The target is a DUF1433 domain-containing protein from Terribacillus.

Target sequence: MKDNYDEETVTNAKETARSYVENNFKDIETIELNEPRESQMGSLKIDGTVNGESEFTISFNQDFTVASISLGEGFPERFEECSKKSCDY

Starting minibinder sequence: MKRIYRYTFPYDKETGMLTLRDVETGEILIAPNAEALLRELIDRYGDDISKLKFKDDGILEIFVDD

A model of the two together, with the target as the first chain:
């Protein structure tokens, strides 16, 4: 029995996280993703790093859309057209 | 132990998404609405949240007893 998420869900979550970051933020050159983890409340989260230095965490809704994103210091700026509503990912 | 986390949040209607900035670390938390934001805060602090205080100066204080 799996403890967290099956392989298809892990792959889908990673692909979604990468797409979200690339489509909403400027100056993304590289993206490193950690394995998905389960939050205290049972939510799917993915931690990552862009450009080798700037950290983020994406939290997912039950339907695997992005629920929130947390940005560490120095993270690239969001595209202006995505400032009032997330751009498609 | 008892900790207080302080976040600035925009009250400016120009932003379509809710943004919290940790006053001490500079971390920025972005969520599409108040429900998603609250859910993330509960995810972080869980049952240890004893009080939330929304101050008039645009500061949110989260009191955590762990």
């Amino acid at each position: 029995m799996k403890d967290n998420y099956d392989e298809e869900t892990v792959t889908n979550a990673k692909e979604t996280a990468r797409s979200y970051v690339e489509n909403n933020f400027k100056d993304i050159e590289t993206i490193e993703l950690n394995e998905p983890r389960e939050s205290q409340m049972g939510s799917l989260k993915i931690d990552g790093t862009v450009n080798g230095e700037s950290e983020f965490t994406i939290s997912f809704n039950q339907d695997f859309t992005v629920a929130s994103i947390s940005l560490g210091e120095g993270f690239p700026e969001r595209f202006e057209e995505c400032s009032k509503k997330s751009c498609d990912y | 132990m008892k900790r207080i986390y302080r976040y600035t949040f925009p009250y400016d209607k120009e932003t379509g998404m809710l943004t919290l900035r940790d006053v001490e670390t500079g971390e920025i938390l972005i969520a599409p609405n108040a429900e998603a934001l609250l859910r993330e805060l509960i995810d972080r602090y869980g049952d240890d949240i004893s009080k939330l205080k929304f101050k008039d100066d645009g500061i949110l204080e989260i009191f955590v007893d762990d």

Nothing here is measured in a laboratory: the structures and the effect of every swap are computed predictions.

## Round 1

I42→Y leaves predicted binding essentially unchanged, so the starting design remains the reference, the best design so far. In the binder's first helix, isoleucine and tyrosine both only graze target M41, and the larger ring adds no contact.

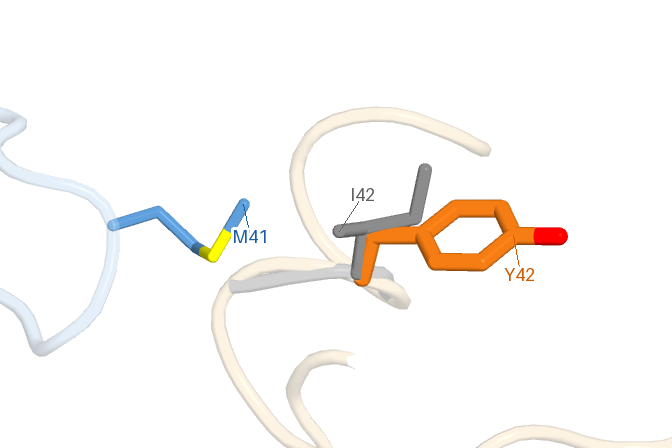
I42→Y beside target M41, with the old side chain in gray, the new one in orange and the target in blue. Here and below, any dashes link polar atoms that lie close in one sampled model; a bond that most other predictions lack is treated as absent in the text.

## Round 2

E14→R + E27→D + D43→N gives a poorer predicted binder and is dropped. Binder loop residue E14 has no stable contact, while strand residue E27 hydrogen-bonds to target S70. Helix residue D43 forms a salt bridge with target K45 and hydrogen-bonds to target S39 and the M41 backbone. The variant cannot be placed reliably; losing the D43 charge is a plausible cause, but no swap is isolated.

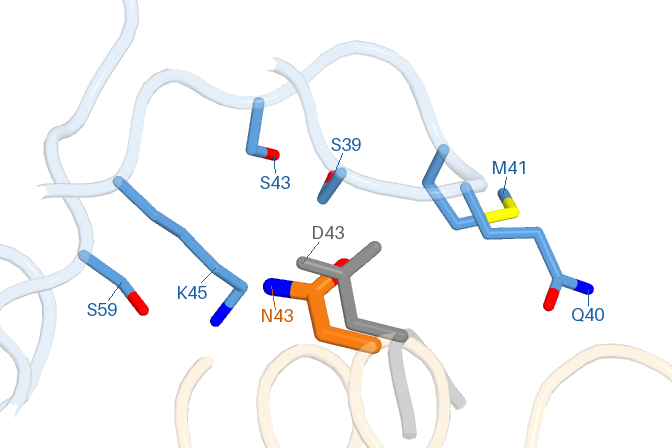
D43→N, overlaid on the reference pose, near target S39, M41 and K45.

## Round 3

With E27→K, predicted affinity is about the same, and the reference stands. This position in the binder's third strand trades its hydrogen bond to target S70 for glancing contact with target L71 and G72. Neither that bond nor the negative charge appears essential.

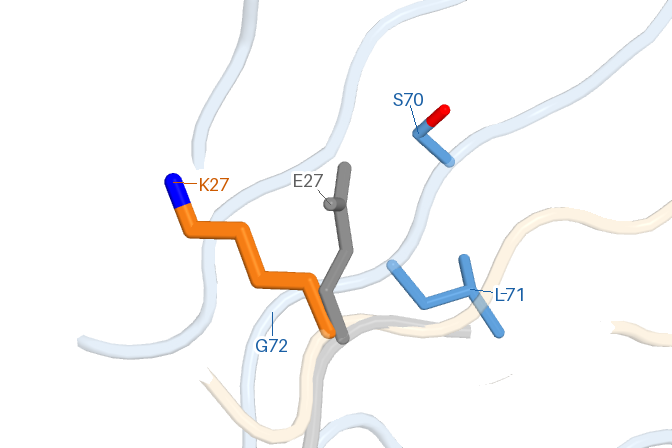
E27→K with target S70, L71 and G72.

## Round 4

E40→Q is predicted to weaken binding greatly and is discarded. From the binder's first helix, E40 forms a salt bridge with target K45 and a hydrogen bond to target S59. Glutamine is similar in size but neutral, and leaves the binder's placement uncertain, suggesting that the charge matters.

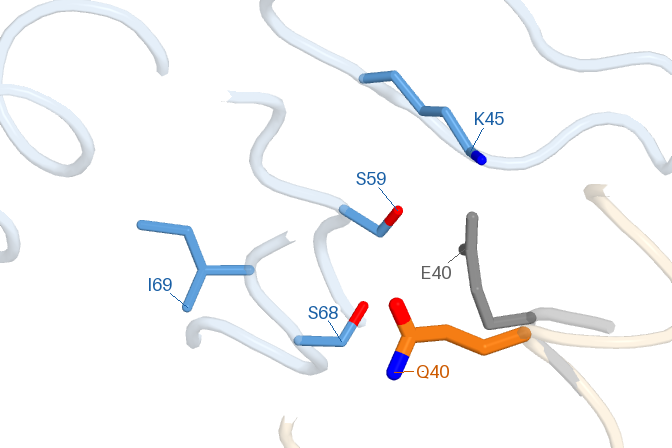
E40→Q with target K45, S59, S68 and I69.

## Round 5

Predicted affinity is lower with E27→I, so glutamate stays. Isoleucine cannot make the side-chain hydrogen bond and only brushes target S70 and L71. Since lysine loses the same bond harmlessly, the cost may come from putting a branched, nonpolar group on this strand position.

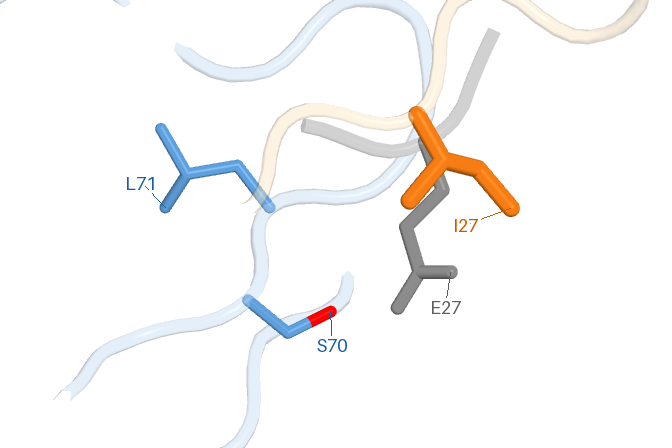
E27→I beside target S70 and L71.

## Round 6

E40→I sharply reduces predicted binding and is not kept. A hydrocarbon side chain on the helix can neither pair with target K45 nor hydrogen-bond to target S59, which probably explains why no dependable complex emerges.

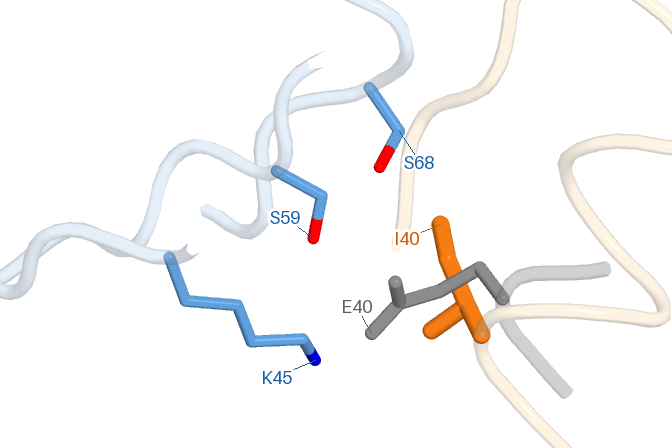
E40→I with target K45, S59 and S68.

## Round 7

E27→Y makes a much poorer predicted binder, and the reference is retained. The strand glutamate that bonds to target S70 gives way to a bulky ring, whose contacts cannot be assigned with confidence. Alongside lysine and isoleucine, this suggests that position 27 prefers a flexible, charged side chain.

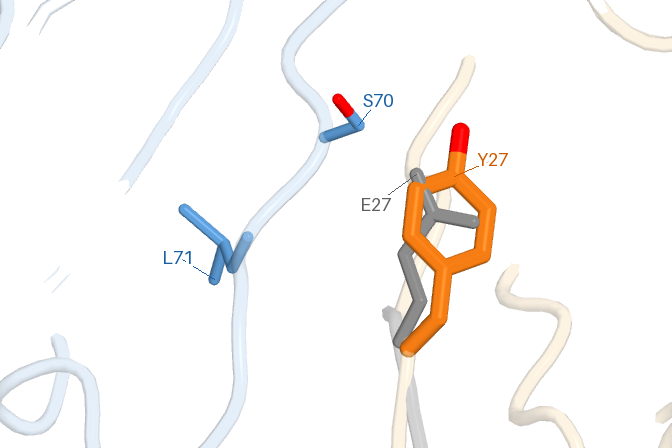
E27→Y beside target S70 and L71.

## Round 8

For E27→M + R39→F + E40→Q, predicted affinity is far lower, and all three are dropped. In the reference, binder E27 bonds to target S70, helix residue R39 skims target N61, and binder E40 engages target K45 and S59. The variant has no clear binding mode. E40→Q causes a large loss alone, so the other swaps cannot be judged.

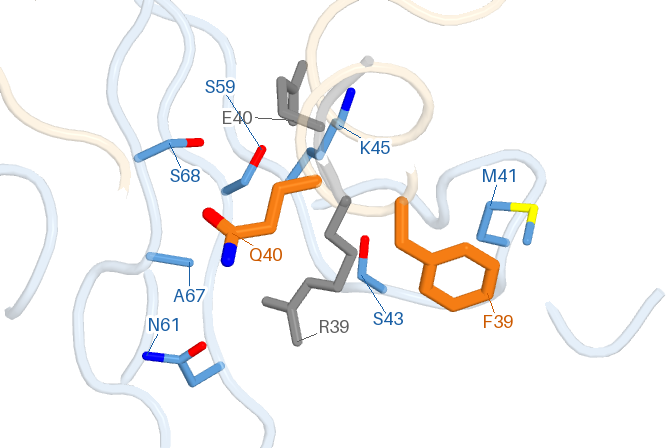
E40→Q and R39→F near target K45, S59 and N61.

## Round 9

D43→R is predicted to weaken binding and is set aside. The helix aspartate pairs with target K45, hydrogen-bonds to target S39 and the M41 backbone, and rests against M41. The new arrangement is uncertain, but a long, positive side chain would be expected to repel the lysine and fit these short bonds badly.

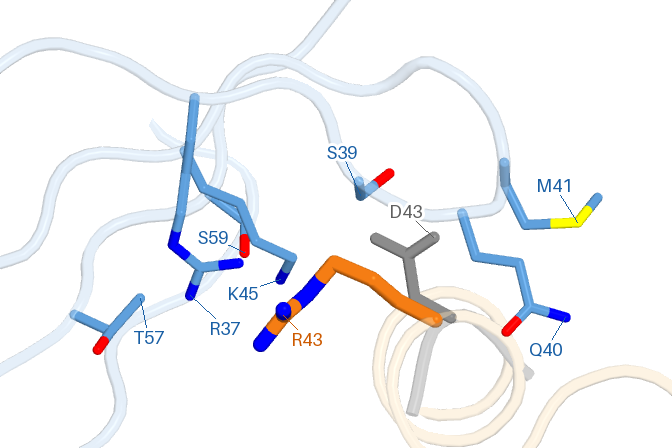
D43→R, overlaid on the reference pose, near target R37, S39, M41 and K45.

## Round 10

Predicted binding is greatly reduced by E40→P, which is rejected. Proline removes the carboxylate that meets target K45 and S59, and the binder finds no reliable position. It may also distort the helix, although the lost charge is what it shares with glutamine and isoleucine.

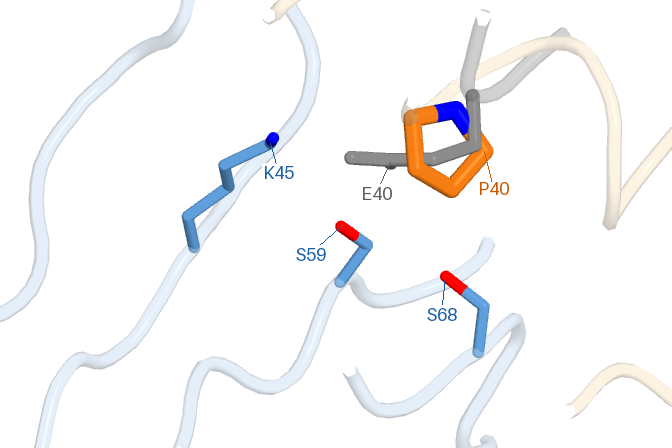
E40→P with target K45, S59 and S68.

## Round 11

D43→F yields a far poorer predicted binder, so aspartate remains. The variant's contacts are uncertain, but phenylalanine has no polar group to offer target S39, K45 or the M41 backbone. Every replacement tried at this helix position is consistent with a need for a small acidic residue.

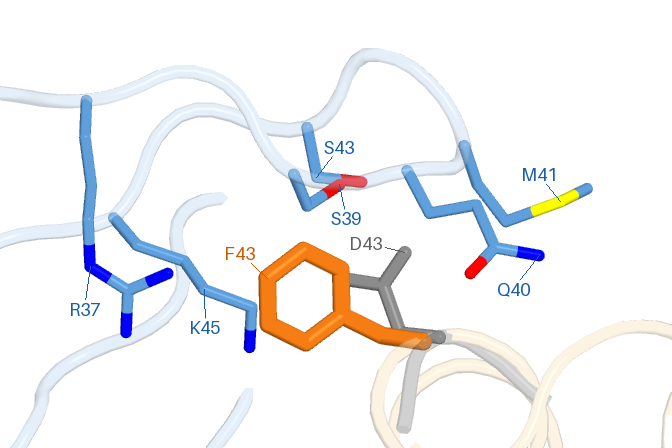
D43→F, overlaid on the reference pose, near target S39, M41 and K45.

## Round 12

R39→V + R44→K + G46→E lowers predicted affinity steeply and is not carried forward. On the binder helix, R39 lightly meets target N61 and R44 hydrogen-bonds to target S70, while binder loop residue G46 grazes target Q40. No trustworthy complex is obtained for the variant. Lysine may miss the arginine's bond, or the loop may need glycine's flexibility, but the effects cannot be separated.

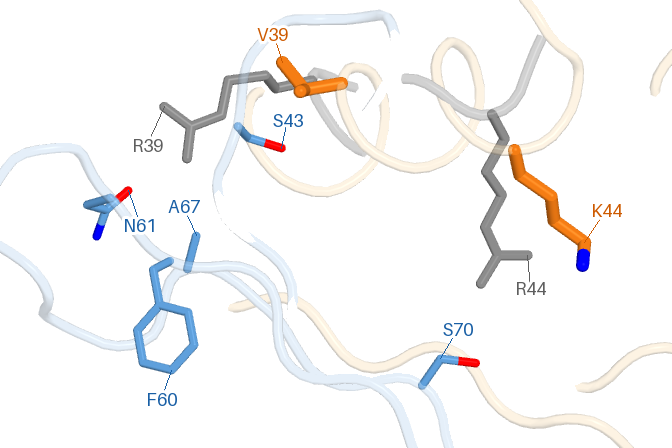
R39→V and R44→K near target N61, A67 and S70.

## Round 13

M17→Q + P32→E + I42→Y is predicted to strengthen binding greatly and becomes the reference. In the binder's second strand, M17 lies against target R78 and K85; glutamine keeps the K85 contact and hydrogen-bonds to target R78 and S86. Binder loop residue P32 scarcely reaches target A67, whereas glutamate sits against it, pairs with its backbone and hydrogen-bonds to target S86. Unlike proline, glutamate has a backbone NH to donate, which may extend the pairing between the binder's third strand and the target strand.

Binder Y42 still only grazes target M41. Elsewhere, binder I30 gains packing with target R78, and binder A36 with target A67. The new contacts point to positions 17 and 32, but no single swap can be credited.

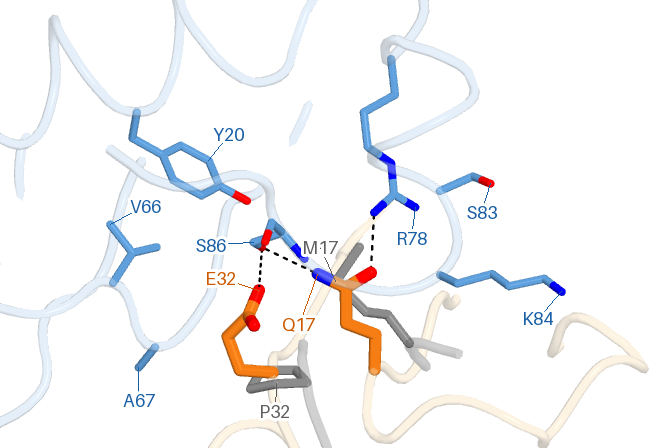
M17→Q and P32→E with target A67, R78, K84 and S86.

## Round 14

With T15→V + I28→A + E40→R, predicted binding is much reduced, and the round 13 reference holds. Before the swaps, binder loop residue T15 hydrogen-bonds to the backbone of target K84, strand residue I28 pairs with and leans on target L71, and binder E40 engages target K45 and S59. Afterwards the binder shifts, none of these positions keeps a stable contact, and binder R44 loses its bond to target S70. Charge reversal at position 40 is a likely contributor, given the earlier single swaps there.

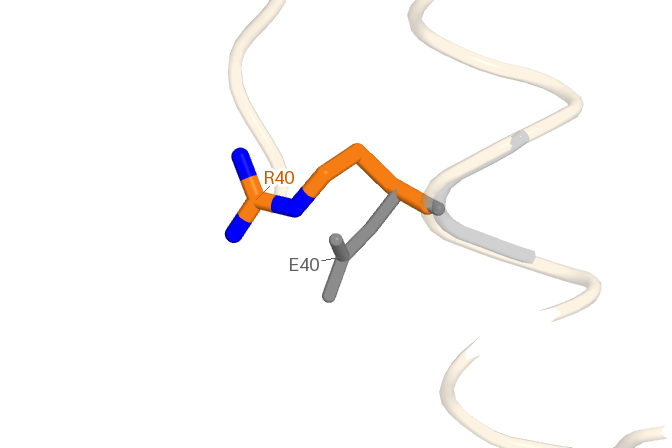
E40→R, with the reference binder overlaid on the variant's pose and no target residue near enough to draw.

## Round 15

E32→Q improves predicted binding and is adopted. The loop glutamine keeps the backbone bond and packing with target A67, as well as the hydrogen bond to target S86, so these contacts appear not to need a charge. Binder T19 also gains a hydrogen bond to target R78, which may contribute.

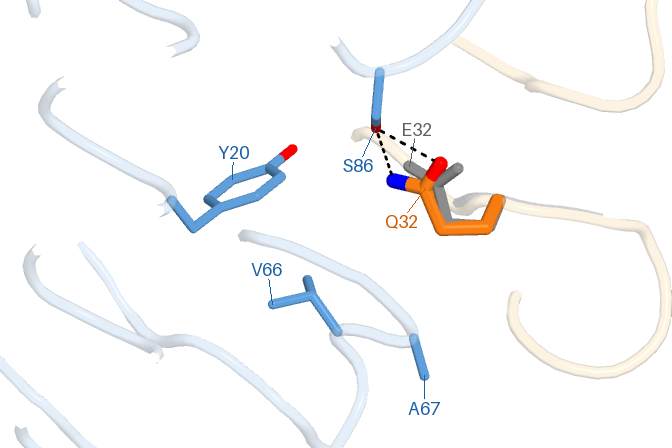
E32→Q with target Y20, V66, A67 and S86.

## Round 16

Predicted affinity is higher with P10→V, and this variant becomes the reference. Neither residue, in the binder's first strand, makes lasting contact with the target. Packing against target K85 passes from binder Q17 to T15, and binder T19 loses its bond to target R78. These contacts do not explain the gain; valine may simply suit a strand better than proline.

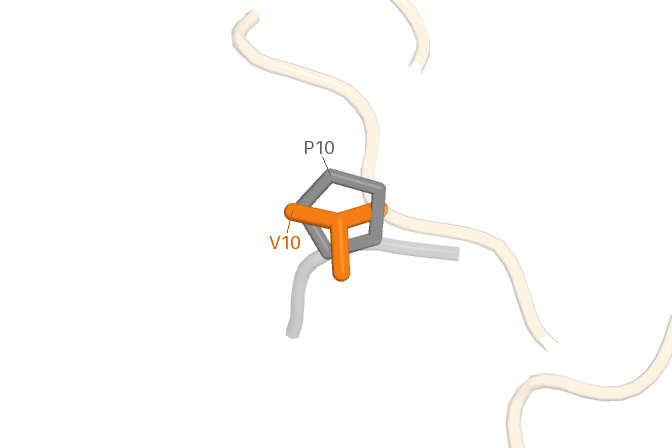
P10→V, with no target residue near enough to draw.

## Round 17

Q17→L is a poorer predicted binder, so glutamine stays. From the second strand, glutamine hydrogen-bonds to target R78 and the S83 backbone and rests on target K84, whereas leucine only brushes target R78 and C82. Binder T15 also loses its bond to target K84, and binder D43 its packing with target K45, although binder Q32 gains a bond to target Y20. This part of the target seems to favor a polar partner.

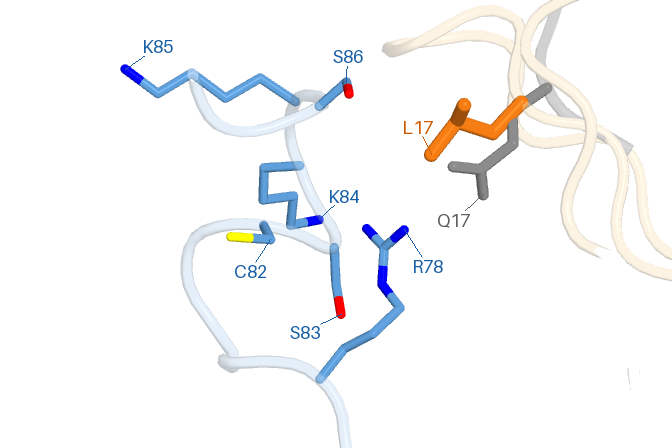
Q17→L near target R78, C82, S83 and K84.

## Round 18

T15→S has no appreciable effect on predicted binding, and the reference keeps threonine. Serine preserves the loop's hydrogen bond to the target K84 backbone and its contact with target K85, giving up the packing against K84. The hydroxyl they share seems sufficient without threonine's methyl group.

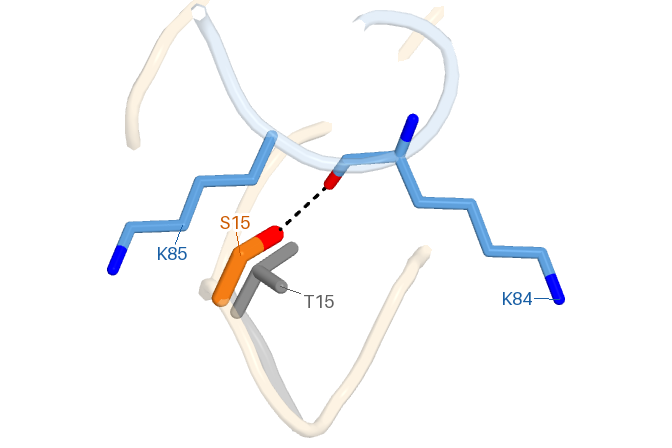
T15→S beside target K84 and K85.

## Round 19

Q32→E leaves predicted affinity about level, and glutamine is retained. The loop's contacts with target A67 and S86 persist, while binder Q17 loses its bond to target S83 and its packing with target K84. Since this reverses round 15 without a matching loss, any advantage of glutamine appears to depend on context.

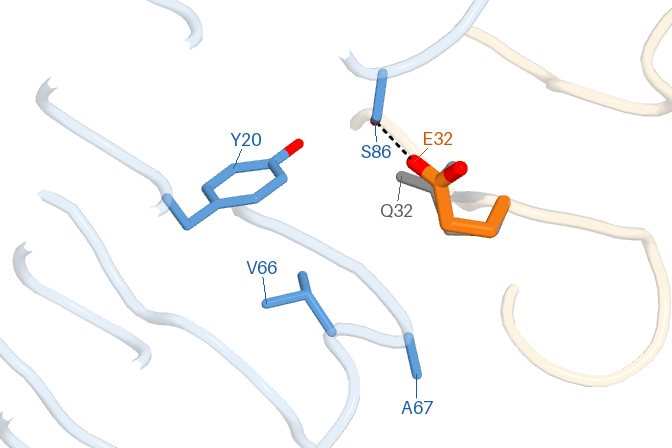
Q32→E with target Y20, V66, A67 and S86.

## Final design

The best design is the round 16 reference, a far better predicted binder than the start. It carries P10→V + M17→Q + P32→Q + I42→Y, and its interface is modelled with confidence.

Final sequence: MKRIYRYTFVYDKETGQLTLRDVETGEILIAQNAEALLRELYDRYGDDISKLKFKDDGILEIFVDD

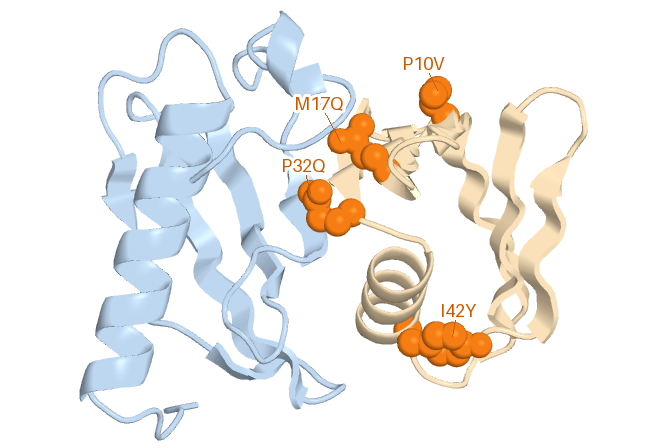
The final complex, with the target in pale blue, the binder in pale orange and side chains that differ from the start as orange spheres.

## What the target favors

The predictions favor acidic residues at binder helix positions 40 and 43, both paired with target K45 and supported by nearby hydrogen bonds. On the same helix, R39 and R44 bond to target N61 and S70, and Y42 lies against target M41, though none is shown to be essential. Binder I28, I30 and Q32 pair backbone to backbone with target L71, I69 and A67, and either glutamine or glutamate serves at position 32. Facing target residues 78 to 86, the predictions favor glutamine at binder position 17 and accept threonine or serine at 15. Away from the interface, valine is preferred to proline at 10.

The changes to avoid are removing or reversing the charge at binder positions 40 and 43, placing leucine at 17, and putting isoleucine or tyrosine at 27. Proline at 32 is probably also unfavorable, because it cannot donate a backbone hydrogen bond.